The target was a beta-galactosidase 14-like protein from Brassiceae, or possibly one domain of it, and the binder was a 93-residue minibinder. All structures and binding outcomes described here were computed, and none was measured.

Target sequence: MDTSHSRRRGYIFLLVLSYSSVLGLASNMNISSNDARGNKTDSFFEDQYAYTHYGTDMGKEYIICAESTMESPWVLGCNKSKEVFTKINFADYGDPSGKCEHYRHGNCGAEAALKVAKKNCVGKNICVFMTSDEMFGASHCNKEAKFFIQLTCKKA

Starting binder: MAKFNPDGFLAVRVNASELTEEVIREAFEEAGLSSEDNPVESIELLGKKPVYNDDGDPVLAEIYRVKIGDNEYYAVAILVRSGIFEFLIFKKR

Predicted starting complex, target first:
């Protein structure tokens, strides 16, 4: 599988236009993660600066996690049409740590991070973030802040 | 309104069937961020992300960097339903 000649446009068309690709679950979940080259694909931003992980699938709902230092906007969505985010299980713009479903707060962080995440995501299929003070307010950290979020998607 | 608070962005809608630079310029004019005297100077595509829109259709969310005078902005453009693009516009520090 040599993607060096597979134009970014072609890969995107395959994912967007191929309605019959097994809902894209197996392929779309990792479209951005394995090719950390500088090529201009939709997924390269998420390979370098924003990472998405799927957590526990609980039948009627499932967990999505994301971890980002991406200062420009990045987009997070539920995996399938008509699904929506119903709750924010964790949100921290500051110095969070841990792994999906096991995130922990650090010693600093923006006070409004959870409130902002709820306003931007709950009830929607899509939410948009910047990992920056403009979106969340000051992190009050001595180092560059990062944003961890865990959300629940409700299946259609 | 051009108010960019910590959790804020401008949201505008543009009637269009496809995303072009003209549509992006219209969005920034509708947002009140550009005009004939203060036009959009550059538009740079940063990336695309497949998402599902309000109708449940697969579409591409497109992320742009836009320069107007001494200011830079980010814009996320999504075809939210047939014939309607929504732009979420963020000011870069």

The site centered on a largely nonpolar patch of the target, formed by Pro73, Val75, Ile126, Val128 and Met130, which the starting binder covered with its strands. Around it, the binder's Tyr52 lay against target Lys80 and Ser81, and its Asp7 formed a salt bridge with target Lys119.

## Variant 1: R93G

R93G removed the binder's last side chain, a loop arginine that formed a salt bridge with target Asp133 and packed against Glu134. Per the model, binding moved neither up nor down appreciably, and the starting design remained the incumbent, or best so far. The binder took a different pose, with the backbone of its Gly93 hydrogen-bonded to target Glu134. An exposed salt bridge competes with water, which may explain why this one was expendable.

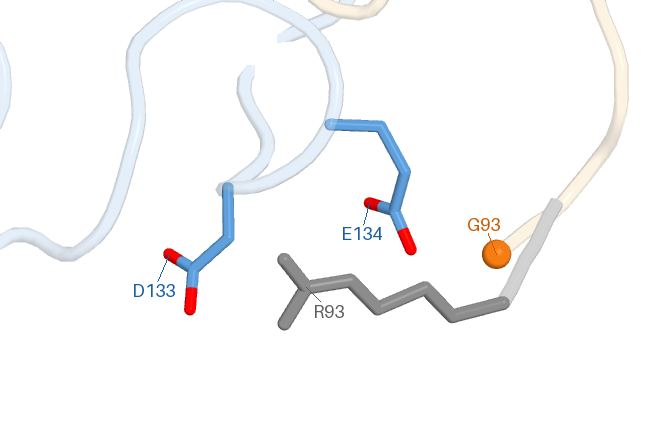
R93G near target Asp133 and Glu134, with the old side chain in gray, the new one in orange and target residues in blue. Here and below, any dashes link polar atoms that lie close in one sampled model; some don't hold up in repeat predictions, and the text doesn't count them.

## Variant 2: G56H

Binder Gly56, in the third strand, only grazed target Ser81 and Lys82. With the incumbent as the baseline, G56H sharply lowered predicted affinity. The pose was different, and the histidine just brushed target Ser81. Such light contacts did not explain the loss, though the binder may have needed a backbone shape that glycine adopts most easily.

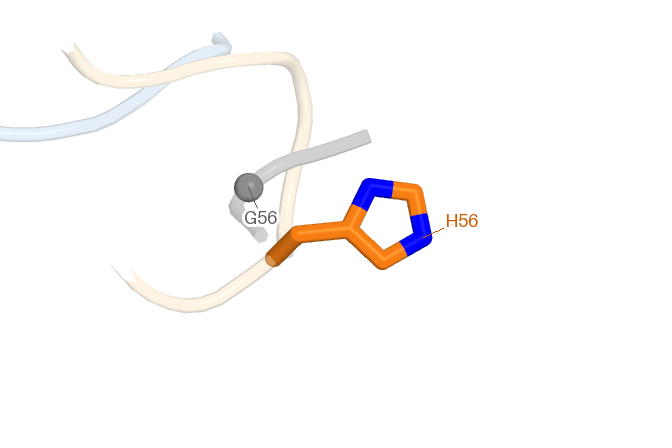
G56H, with no target residue near enough to be drawn.

## Variant 3: F90L

F90L changed a ring in the binder's fifth strand that touched target Pro73, Val128 and Met130. According to the prediction, it made the binder worse at holding the target. Of those partners, leucine kept only Met130, although in the shifted pose binder Phe9 reached target Met135. The smaller side chain probably could not span the nonpolar patch.

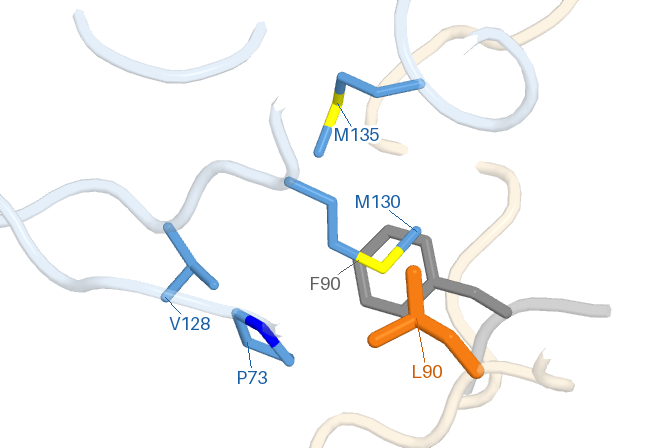
F90L with target Pro73, Val128, Met130 and Met135.

## Variant 4: L46Y

Binder Leu46, in the second strand, had only glancing contact with target Phe44, Phe45 and Ser72. Once L46Y was introduced, the modelled interaction persisted at about the same strength, and the mutation was not kept. The pose shifted, and the tyrosine packed against and hydrogen-bonded to target Ser72. That bond may only have repaid the cost of displacing water.

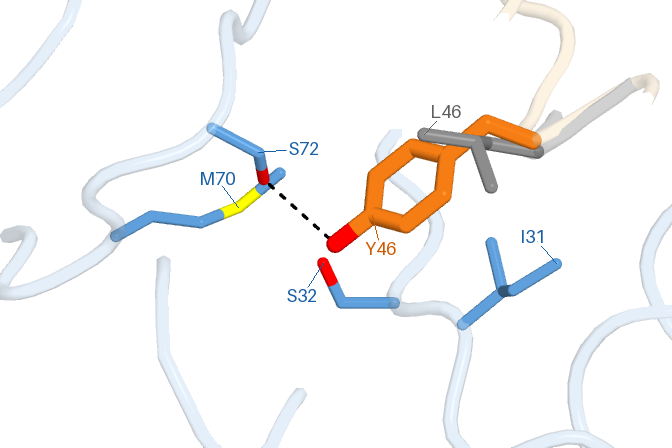
L46Y with target Ile31, Ser32, Met70 and Ser72.

## Variant 5: L88F

L88F enlarged a residue in the binder's fifth strand that scarcely reached target Val128. Per the model, binding moved upward, and this variant became the incumbent. In a different pose, the phenylalanine packed against target Val128. The ring likely buried nonpolar surface that leucine had left poorly covered.

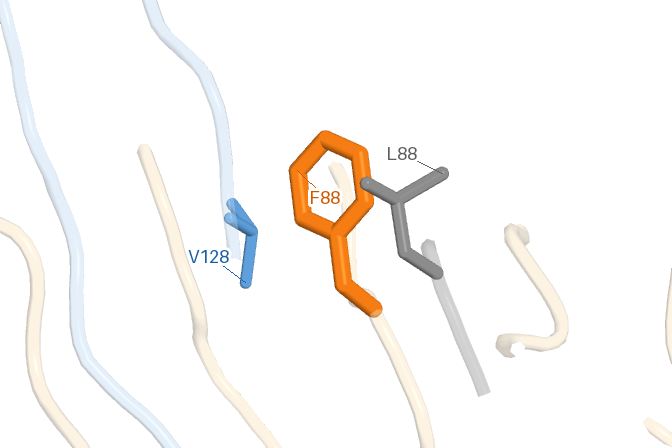
L88F with target Val128.

## Variant 6: I78E

Binder Ile78, in the fourth strand, rested on target Ile126. Against the incumbent, I78E greatly lowered predicted affinity. The complex could not be modelled with confidence, so no new contacts could be assigned. Pressing a carboxylate against a hydrocarbon side chain would strip it of water without supplying a partner, a plausible cause of the loss.

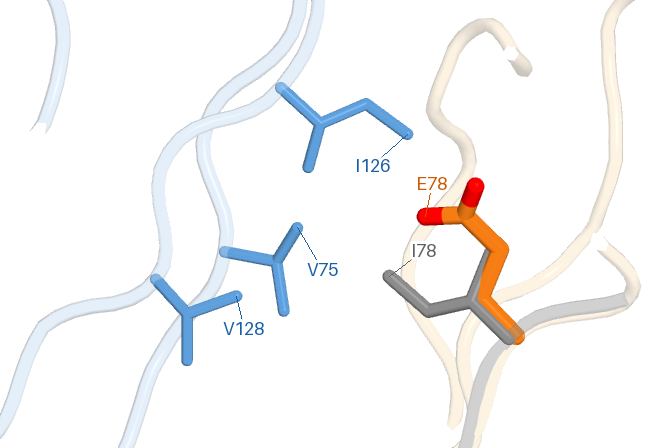
I78E with target Val75, Ile126 and Val128.

## Variant 7: I63V and V76F

I63V shortened a residue in the binder's third strand that touched target Tyr49 and Pro73. V76F enlarged one in the fourth that touched target Pro73, Val75 and Val128. According to the prediction, the pair made the binder much worse at holding the target. No reliable pose emerged. The ring may have crowded the center of the interface, but the effects of the two mutations could not be separated.

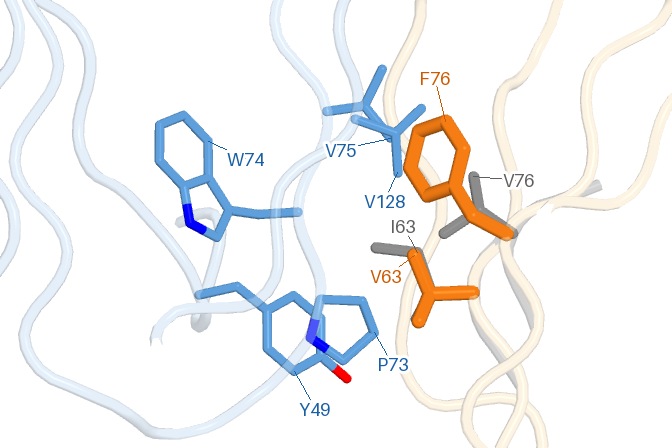
I63V and V76F with target Tyr49, Pro73, Trp74, Val75 and Val128.

## Variant 8: V51I and F88Y

Binder Val51, in the second strand, packed on target Ile126, and binder Phe88 on target Val128. Once V51I and F88Y were introduced, the predicted interaction was essentially unaltered, and the incumbent stood. Both new side chains kept the same partners. As the pose shifted, binder Pro58 met target Leu25, while binder Leu46 and Ile63 left target Tyr49 and Pro73, respectively. These conservative mutations seemed tolerated, though opposing effects could have cancelled.

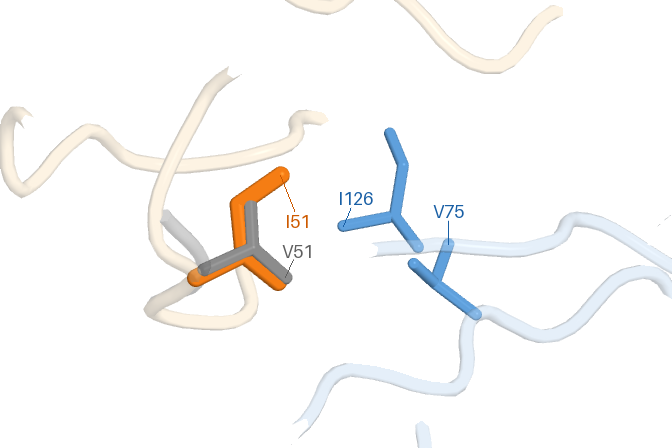
V51I with target Val75 and Ile126.

## Variant 9: Y74H

Y74H put a smaller ring in the binder's fourth strand, where tyrosine lay against target Pro73 and Met130. Per the model, binding stayed roughly level, and the mutation was not adopted. Histidine kept target Pro73 but not Met130. The shifted pose separated binder Leu46 from target Tyr49, brought binder Phe9 onto target Asn120, and let the backbone of binder Asp55 hydrogen-bond to target Lys82. A ring against the proline may have been enough here.

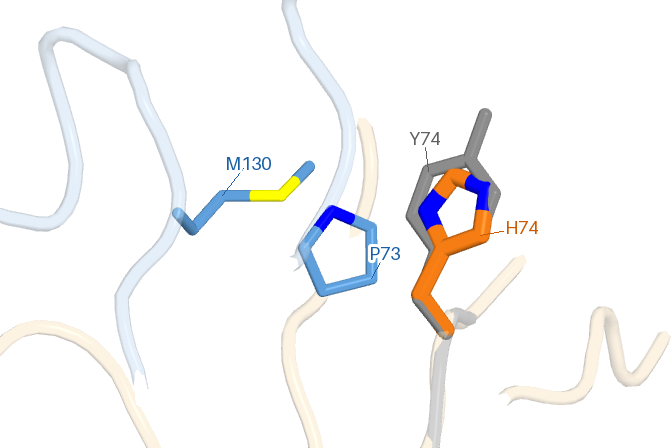
Y74H with target Pro73 and Met130.

## Variant 10: A61L

Binder Ala61, in the third strand, set its methyl group against target Val75. Relative to the incumbent, A61L lowered computed affinity by a wide margin. Leucine still touched target Val75, but the pose shifted. Binder Tyr52 lost target Asn79, binder Leu46 lost target Tyr49, and the backbone hydrogen bond from binder Gly56 to target Ser81 disappeared. Binder Phe9 and Tyr74 gained target Asn120 and Ser72, respectively. The extra bulk probably wedged a close-fitting region apart.

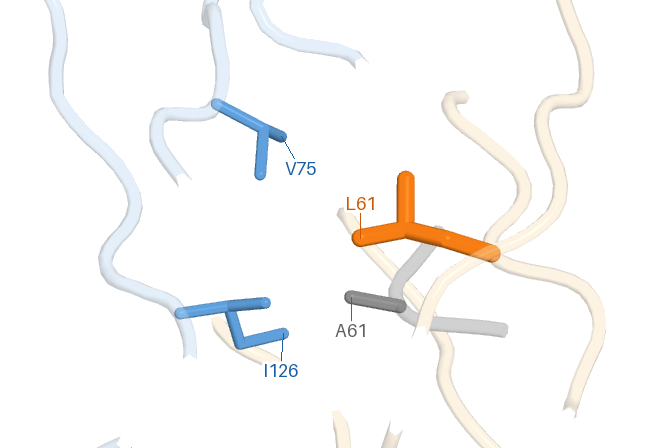
A61L with target Val75 and Ile126.

## Variant 11: Y74I

Y74I replaced the binder tyrosine covering target Pro73 and Met130 with a branched aliphatic residue. According to the prediction, the binder became worse at holding the target. Isoleucine kept both partners, but the pose shifted. Binder Phe90 left target Pro73, binder Leu46 left target Tyr49, and binder Gly56 lost its bond to target Ser81. Since histidine had been tolerated, a flat ring appeared to matter more here than hydrophobicity alone.

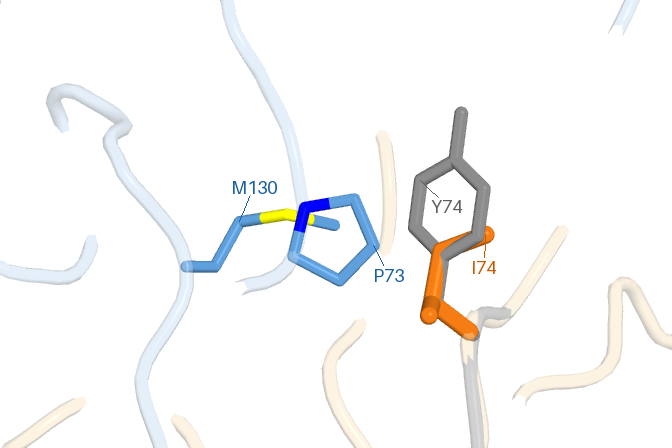
Y74I with target Pro73 and Met130.

## Variant 12: K49R and A61R

Binder Lys49, in the second strand, hydrogen-bonded to the backbone of target Val75, and binder Ala61 packed against the same residue. Once K49R and A61R were introduced, the predicted interaction weakened severely. The model found no convincing placement for the binder. Given the leucine result, a long, charged side chain at binder position 61 was the likelier cause, but K49R was never tested alone.

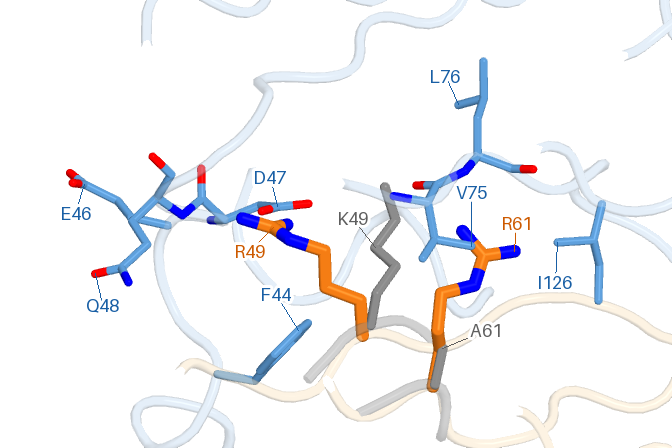
K49R and A61R with nearby target residues, including Asp47, Val75, Leu76 and Ile126.

## Variant 13: S82K

S82K added a positive charge in a binder loop, where serine made no consistent contact with the target. Per the model, binding moved upward, and the variant became the incumbent, carrying L88F with it. The lysine made no lasting contact either, and binder Leu46 lost target Tyr49 as the pose shifted. The contacts did not explain the gain.

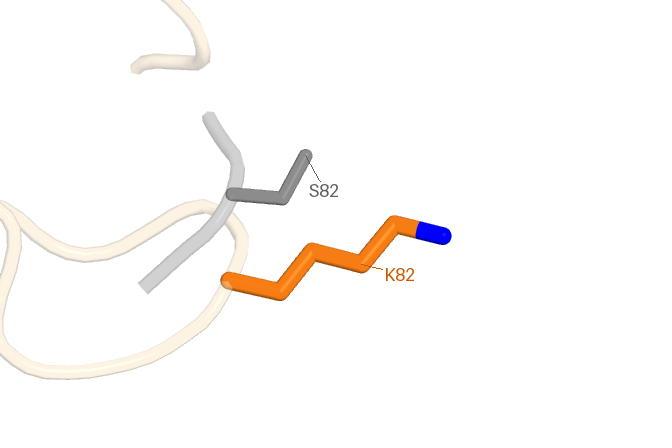
S82K, with no target residue near enough to be drawn.

## Variant 14: Y52W

Binder Tyr52, in the second strand, packed along target Asn79, Lys80 and Ser81, while its backbone hydrogen-bonded to target Asn125. With the incumbent as the baseline, Y52W lowered predicted affinity. Tryptophan kept target Lys80 and Ser81 and hydrogen-bonded to the backbone of Asn79, but the bond to Asn125 was gone. Binder Val76 also left target Val75. The larger ring probably nudged the strand out of position.

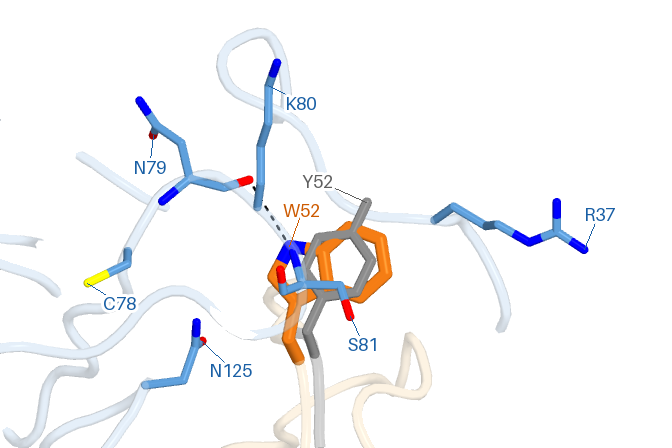
Y52W with nearby target residues, including Asn79, Lys80, Ser81 and Asn125.

## Variant 15: G47R and F88W

Binder Gly47, in the second strand, only skimmed target Phe44, and binder Phe88 packed on target Val128. According to the prediction, G47R with F88W made the binder better at holding the target, and both entered the incumbent. Arginine packed against target Met70 and hydrogen-bonded to Ser72 and the backbone of Pro73, while tryptophan stayed on Val128. In the shifted pose, binder Tyr74 gained target Ser72 and binder Val76 gained target Pro73. Arginine's long, hydrogen-bonding side chain, the broader ring or both could have been responsible.

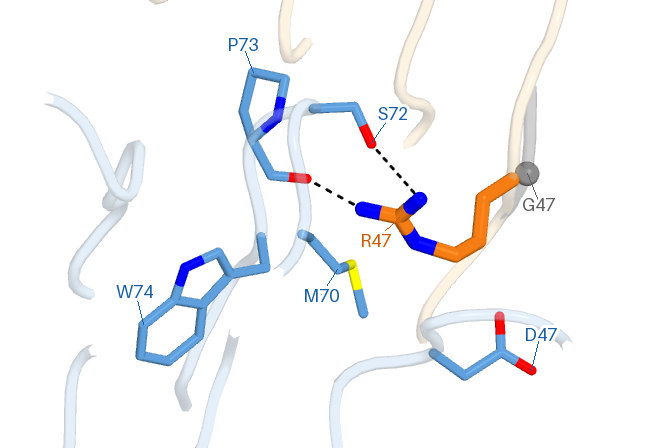
G47R with target Asp47, Met70, Ser72, Pro73 and Trp74.

## Variant 16: R47L and G56V

R47L replaced the binder arginine engaging target Met70, Ser72 and Pro73. G56V replaced the glycine whose backbone bonded to target Ser81. Once both were introduced, the modelled interaction weakened greatly. Leucine lay against target Asn28 and Phe45 instead, and valine had no stable partner. Binder Tyr52 and Asn53 lost their backbone bonds to target Asn125, and binder Tyr74 left target Ser72, though binder Ile63 met target Pro73. The lost hydrogen bonds probably mattered, but neither mutation could be blamed alone.

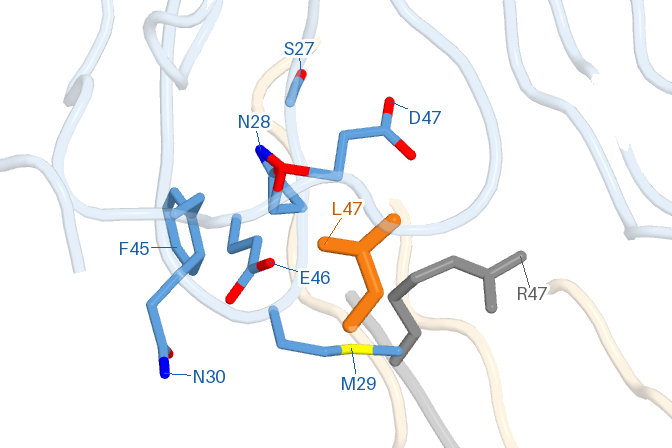
R47L with nearby target residues, including Asn28, Met29 and Phe45.

## What the predictions favored

The best design was variant 15, which differed from the start by G47R, S82K and L88W. It was predicted to bind far better than the starting binder, with a confidently modelled interface.

Final binder: MAKFNPDGFLAVRVNASELTEEVIREAFEEAGLSSEDNPVESIELLRKKPVYNDDGDPVLAEIYRVKIGDNEYYAVAILVRKGIFEFWIFKKR

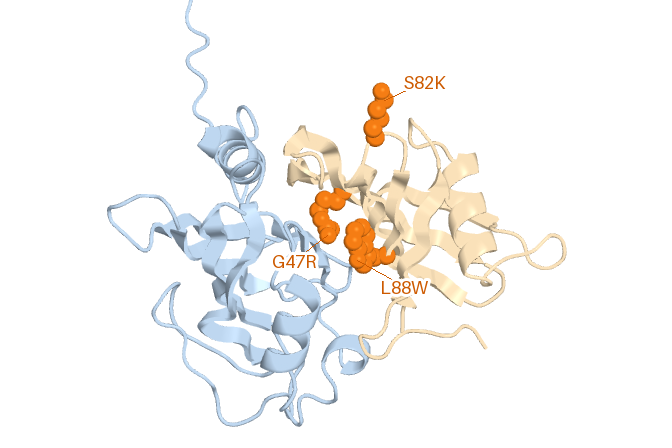
The final complex, with the target in pale blue, the binder in pale orange and the side chains that differ from the start as orange spheres.

The predictions favored well-fitted nonpolar cover over target Pro73, Val75, Ile126, Val128 and Met130. On the binder, that meant aromatic rings at positions 88 and 90, a flat ring at 74, a nonpolar residue such as isoleucine at 78, and small alanine at 61. Valine was retained at 76, although it was only ever changed in a pair.

Around that patch, the favored binder had Arg47 reaching target Ser72 and Pro73, Lys49 bonding to the backbone of target Val75, and backbone bonds from Tyr52 and Asn53 to target Asn125 and from Gly56 to target Ser81. Lysine was preferred at binder position 82 for reasons unknown, while the terminal salt bridge appeared dispensable. The predictions argued against bulk at binder position 61, replacing Gly56, a negative charge at 78, tryptophan at 52, and trading the rings at 74 or 90 for aliphatic side chains.